# A nanobody against yeast IMP3: design review

## The starting design and how it sits

The starting design is a 120-residue nanobody set against a helix and adjoining strand of IMP3, a U3 small nucleolar ribonucleoprotein protein from Saccharomyces cerevisiae. All structures and outcomes here are model predictions, and none comes from an experiment.

Target sequence: MVRKLKHHEQKLLKKVDFLEWKQDQGHRDTQVMRTYHIQNREDYHKYNRICGDIRRLANKLSLLPPTDPFRRKHEQLLLDKLYAMGVLTTKSKISDLENKVTVSAICRRRLPVIMHRLKMAETIQDAVKFIEQGHVRVGPNLINDPAYLVTRNMEDYVTWVDNSKIKKTLLRYRNQIDDFDFS

Starting nanobody: QVQLVESGGGLVQAGGSLRLSCAASGSTFSIIFMGWYRQAPGKQRELVAAISSRDRPLYGDFVKGRFTISRGNAKNTVYLQMNSLSVEDTAVYYCAALLKRGGYMSDYYWGQGTQVTVSS

Predicted structure:
Amino acid sequence: MVRKLKHHEQKLLKKVDFLEWKQDQGHRDTQVMRTYHIQNREDYHKYNRICGDIRRLANKLSLLPPTDPFRRKHEQLLLDKLYAMGVLTTKSKISDLENKVTVSAICRRRLPVIMHRLKMAETIQDAVKFIEQGHVRVGPNLINDPAYLVTRNMEDYVTWVDNSKIKKTLLRYRNQIDDFDFS
Amino acid sequence: QVQLVESGGGLVQAGGSLRLSCAASGSTFSIIFMGWYRQAPGKQRELVAAISSRDRPLYGDFVKGRFTISRGNAKNTVYLQMNSLSVEDTAVYYCAALLKRGGYMSDYYWGQGTQVTVSS
Repeated sequence: MVRKLKHHEQKLLKKVDFLEWKQDQGHRDTQVMRTYHIQNREDYHKYNRICGDIRRLANKLSLLPPTDPFRRKHEQLLLDKLYAMGVLTTKSKISDLENKVTVSAICRRRLPVIMHRLKMAETIQDAVKFIEQGHVRVGPNLINDPAYLVTRNMEDYVTWVDNSKIKKTLLRYRNQIDDFDFS
Repeated sequence: QVQLVESGGGLVQAGGSLRLSCAASGSTFSIIFMGWYRQAPGKQRELVAAISSRDRPLYGDFVKGRFTISRGNAKNTVYLQMNSLSVEDTAVYYCAALLKRGGYMSDYYWGQGTQVTVSS
């Protein structure tokens, strides 16, 4: 029985960047792009490819015996990475990945979607504008790319740039909305 | 009004340790996150560490496991344990917080800074 992942498969487990991919597909991409206000179809195809790669990796691990230490280690590493990215919202099992690792799950990690969920913007479209205009920081860094993916830990550090025009406008609007109280 | 009060800076030999503390006090506020930035002469201010209200820490890349941020029992106090200090860690360390005051607007607050000097 072959117990090793190929070199590129092991790198996939260790590397963060699953996002540089293209694939041409049908009308489902249009629906998802509208829902999450994605302007670049290439992003949809990248996420779809990542989901497929994750499923293929899980399938290759399932060929090993359930008690194999190598299988158990790498399944847990995969689950931990997906949880840290926020793609998995709860502690999960490998069998959950087919239903939980979706293009929509990755799209929900995009900065404008996170900002909308945190009630920093009324719509995802507004959040995209705020990001492109340079009004948003994630941690110490100004982020002007709406495709930026926010990890679970970094959700707590999405903030406005000081002295932004948007912050001044939001002060008037936000007098009646609690901006830190999000679920 | 809100005040951030730092303590714990000083002179230490290379390889040594220091513990910084910062407490937020004043009028009613809610803490979104608190932490530390540092500024060496001729350099820009850079993030050292922060901790969110959910106790999720964030560290600057240069920390590499040497520093640990934690929250005190009082919740409005944070500590920075700095181990394995080197001369490159010499800087003024500023407590920083993002606070929501009066139940609506969040804003950044900064302490006066505390000098940390690491000698060979």

Numbering is sequential along each chain and follows no antibody scheme. Target residues are always marked as such; all others are the binder's.

CDR2 lies along the target's R152–Y157 helix. S52 hydrogen-bonds to target D156, which also forms salt bridges with R54 and R56, while F33, A50, S52 and L58 surround target Y157. F33 and L98 rest on target T159 in the strand, framework L47 meets target P140, and M105 in CDR3 leans on target K167.

## CDR1 beside the helix and strand

The I32N mutant scores about level with the starting design, which remains the working design. Isoleucine only grazes target D156, and asparagine finds no lasting partner. The pose shifts, giving R101 a salt bridge with target D178 but costing A50 its backbone hydrogen bond to target Y157, so gains and losses may cancel.

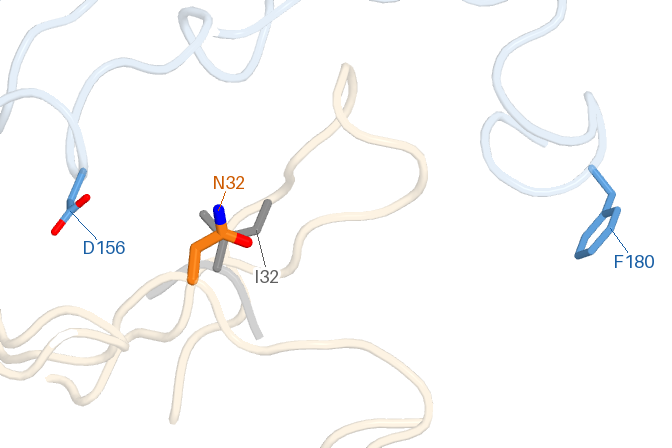
I32N near target D156 and F180, with the old side chain in gray, the new one in orange and target residues in blue. Only one of the repeated predictions is pictured each time, with dashes for its possible hydrogen bonds; the discussion ignores those that don't recur across predictions.

F33Y also leaves the modelled interaction about the same and is set aside. Tyrosine stays against target Y157 but gives up target T159, while Y37 and Y104 pick up target P140 and R174, respectively. Either aromatic ring seems acceptable here.

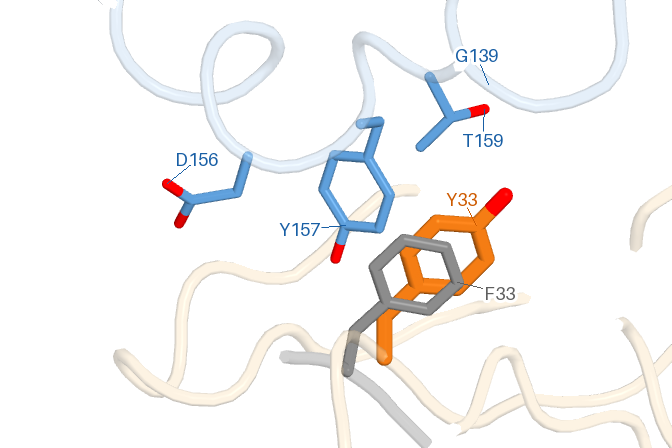
F33Y with target G139, D156, Y157 and T159.

## CDR3 along the strand

Y104K makes no appreciable difference to predicted binding and is not kept. The tyrosine merely brushes target L171, N175 and D179, and lysine holds no steady contact. The pose shifts and M105 reaches target N163, with no evident benefit.

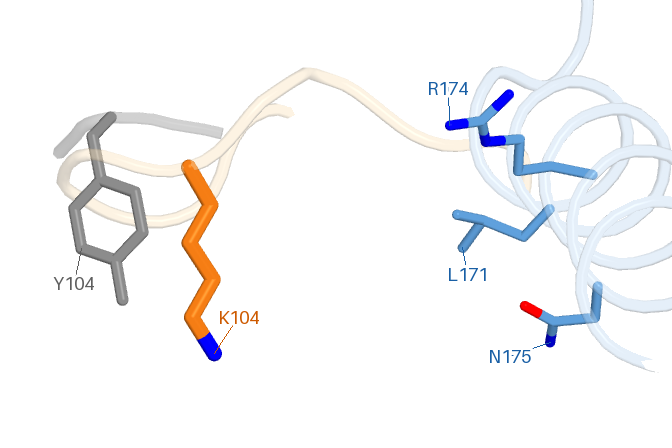
Y104K with target L171, R174 and N175.

P57L/S106Q is expected to be a far stronger binder and becomes the working design. P57 hardly reaches target Y157, whereas L57 hydrogen-bonds through its backbone to target N153, perhaps because replacing proline frees a backbone NH. S106 only skims target K167. The longer Q106 lies against target T159 and W160, bonds to the latter's backbone, and uses its own backbone to bond to target N163. In the shifted pose, the Y104 backbone also bonds to target W160. The added hydrogen bonds plausibly explain the gain, but neither change can be credited alone.

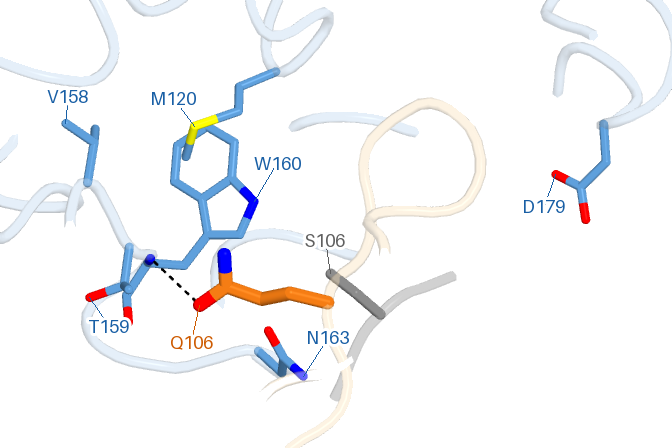
S106Q with target M120, V158, T159, W160 and N163.

With Y108D the modelled interaction gets much weaker, and the change is dropped. Tyrosine has only a glancing contact with target T159. Aspartate hydrogen-bonds to target S164 and the backbone of target K165 and I166, but with the nanobody in a different pose. These local bonds apparently do not make up for leaving the earlier arrangement.

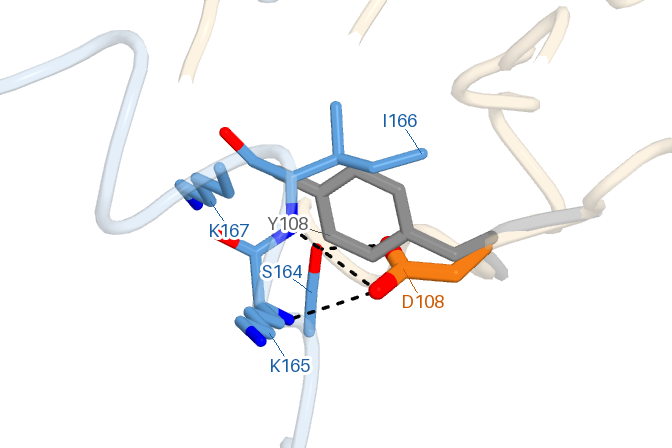
Y108D with target S164, K165, I166 and K167, the old binder overlaid on the new pose.

## CDR2 on the helix

R56W/L58W scores below the working design and is discarded. R56 forms salt bridges with target E155 and D156 and hydrogen bonds with target R152 and Y157; W56 simply rests against target N153, M154 and Y157. W58 keeps leucine's partners, target M154 and Y157, and adds target G139 and P140. The pose shifts, pulling F33 off target Y157 and T159. Two bulky rings may crowd this patch, though their separate effects are unknown.

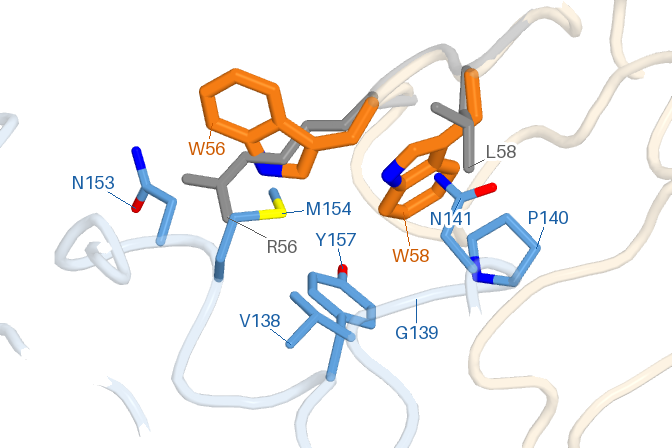
R56W/L58W with target G139, P140, N153, M154 and Y157, the old binder overlaid on the new pose.

## CDR3 around target L118–E122

K100R scores above the working design and is carried forward. Lysine has no stable partner, while arginine hydrogen-bonds to the backbone of target L118. Its longer reach and additional donors probably suit an exposed carbonyl. Q106 loses its packing against target T159, which appears dispensable.

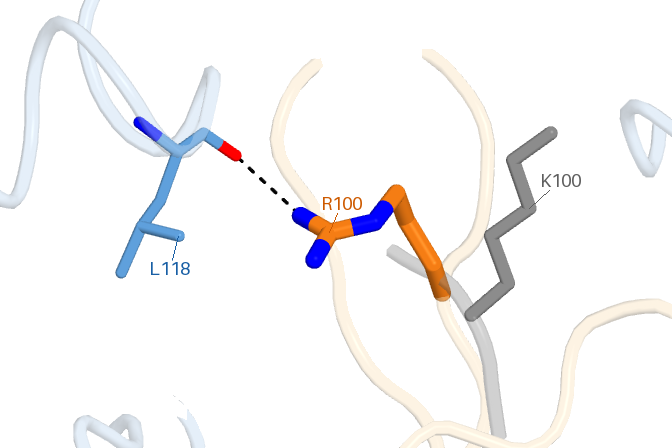
K100R with target L118.

Y104G/Y108D is expected to be a far weaker binder, so the working design stands. Y104 by now lies across target K119, M120, A121 and E122, with its backbone bonded to target W160; G104 only grazes target K167. D108 again engages target S164 through I166 in a different pose. The resemblance to Y108D alone suggests that the aspartate is enough to cause the loss.

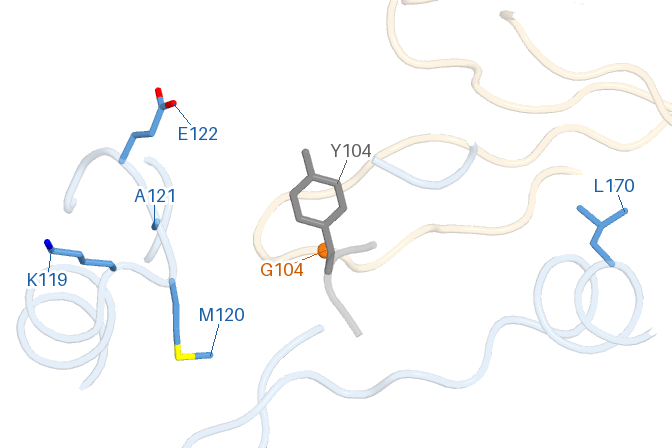
Y104G with target K119, M120, A121, E122 and L170.

## Hydrogen bonds at the helix and strand

R56Y scores far below the working design and is not adopted. Arginine's salt bridges to target E155 and D156 and its bonds to target R152 and Y157 give way to packing and a hydrogen bond with target N153 alone. The nanobody takes a different pose, and the loss may owe more to that rearrangement than to the missing charge.

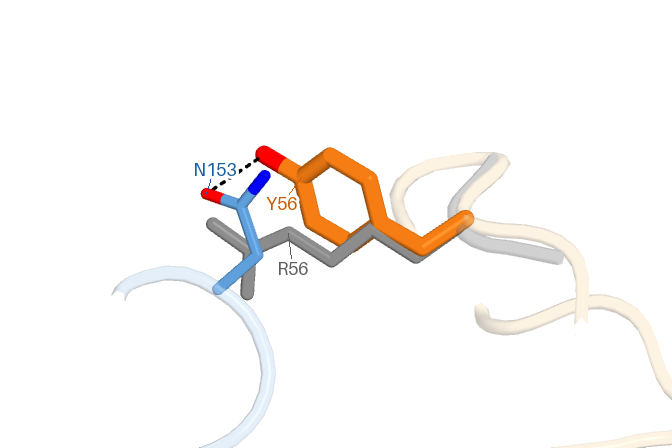
R56Y with target N153, the old binder overlaid on the new pose.

With Y104G alone, the modelled interaction gets slightly stronger, and this mutant becomes the working design. The ring's contacts with target K119 through E122 vanish, but the backbone hydrogen bond to target W160 survives. The contacts do not explain the small gain, although glycine may let the loop settle more easily. The result also points to Y108D as the liability in Y104G/Y108D.

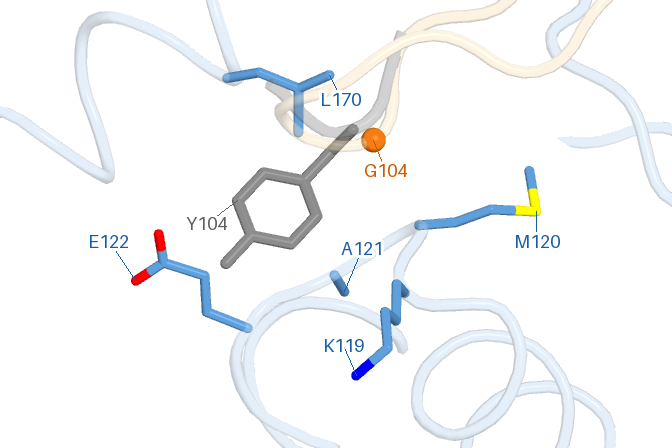
Y104G as a single change, with target K119, M120, A121, E122 and L170.

## The CDR3 tip and its flank

G103Y scores on a par with the working design and is left out. Glycine makes only faint contact with target L170 and R174, whereas tyrosine lies against target L171 and R174 and bonds to the latter through its backbone. I51 also gains a backbone bond to target Y157. Why these additions bring no benefit is unclear.

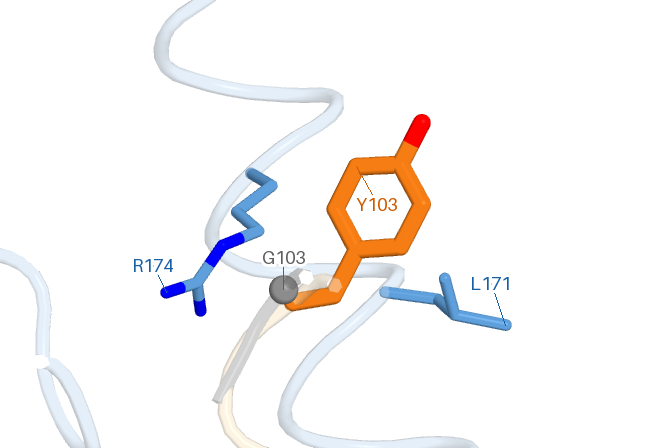
G103Y with target L171 and R174.

For G103Q/Q106Y, predicted binding is much weaker, and neither change is kept. In the working design, Q106 hydrogen-bonds to the backbone of target V158 and W160, while G103 is at the fringe. The mutant cannot be placed reliably, so its contacts are unknown. Losing an amide suited to the strand's backbone is a plausible cause, but G103Q may contribute.

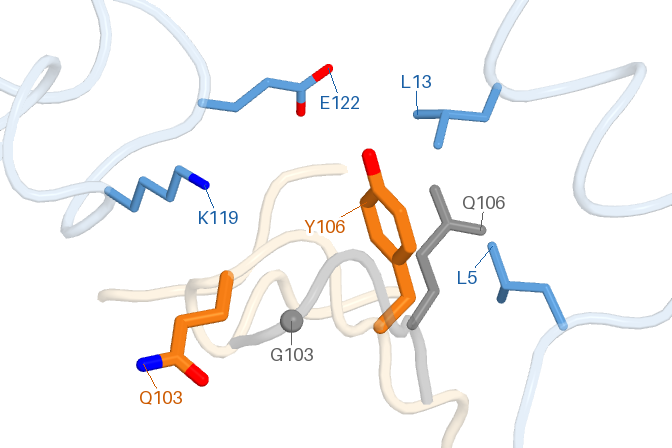
G103Q/Q106Y with target L5, L13, K119 and E122, the old binder overlaid on the new pose.

## CDR2 and the CDR3 tip

R56Y, now made in a design carrying G104, leaves predicted binding essentially unchanged, and R56 stays. Tyrosine loses the salt bridges but keeps the packing against target R152 and N153 and the backbone bond to target Y157. R54 takes over the bond to the backbone of target R152, while L57 and Q106 lose hydrogen bonds. The contrast with the earlier R56Y mutant suggests that tolerance here depends on the rest of the binder.

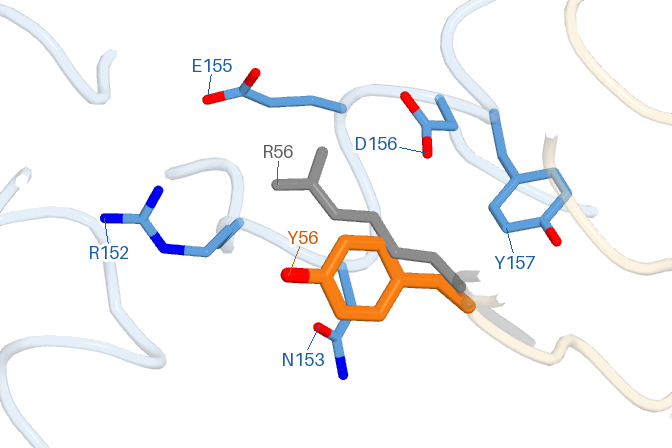
R56Y with target R152, N153, E155, D156 and Y157.

A50V/G103I is expected to bind about as well as the working design and is not taken forward. Valine keeps alanine's packing against target Y157 but loses the backbone bond. Isoleucine, unlike glycine, nestles among target L170, L171, R174 and F180, and D107 gains a hydrogen bond to target N163. The changes may offset each other, or both may be neutral.

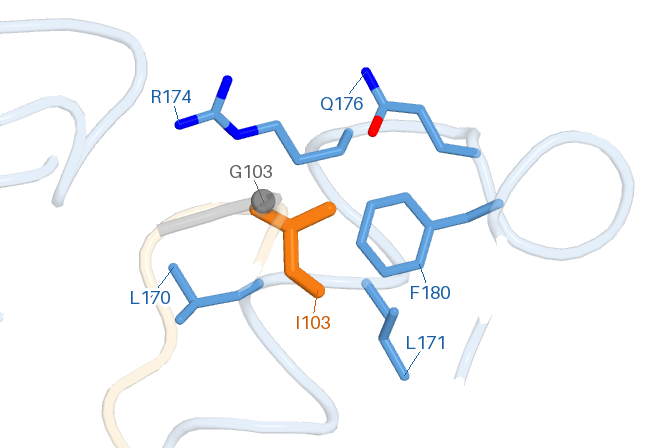
G103I with target L170, L171, R174, Q176 and F180.

## What IMP3 wants from a binder

The best design is P57L/K100R/Y104G/S106Q, which has a confidently predicted interface and is expected to be a far stronger binder than the start.

Final sequence: QVQLVESGGGLVQAGGSLRLSCAASGSTFSIIFMGWYRQAPGKQRELVAAISSRDRLLYGDFVKGRFTISRGNAKNTVYLQMNSLSVEDTAVYYCAALLRRGGGMQDYYWGQGTQVTVSS

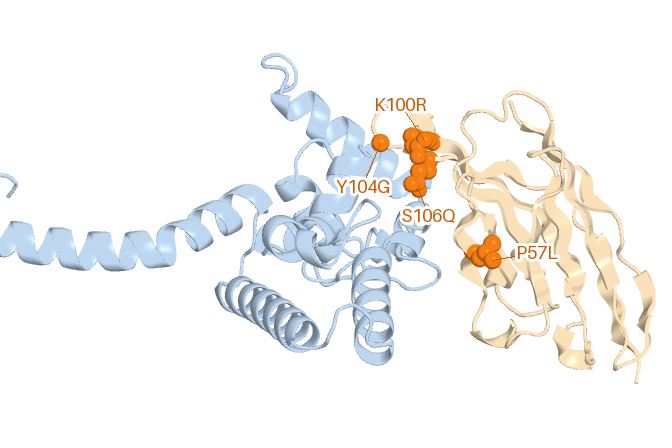
The final complex, with the target in pale blue, the binder in pale orange and side chains that differ from the start as orange spheres.

At the target's R152–Y157 helix, the predictions favor an aromatic residue at 33 and modest nonpolar side chains at 50 and 58 around target Y157. S52, R54 and R56 complement the acidic target E155/D156 patch, though 52 and 54 are untested. Arginine is the safest choice at 56, where tyrosine is tolerated in only one of two backgrounds.

Elsewhere they favor hydrogen bonds involving backbone: glutamine at 106 against the target's V158–W160 strand, together with leucine at 57, and arginine at 100 reaching target L118. Glycine suffices at 104, whose backbone bonds to target W160.

Extra bulk at 103 brings no predicted gain. The predictions argue against aspartate at 108, paired tryptophans at 56 and 58, and the G103Q/Q106Y combination.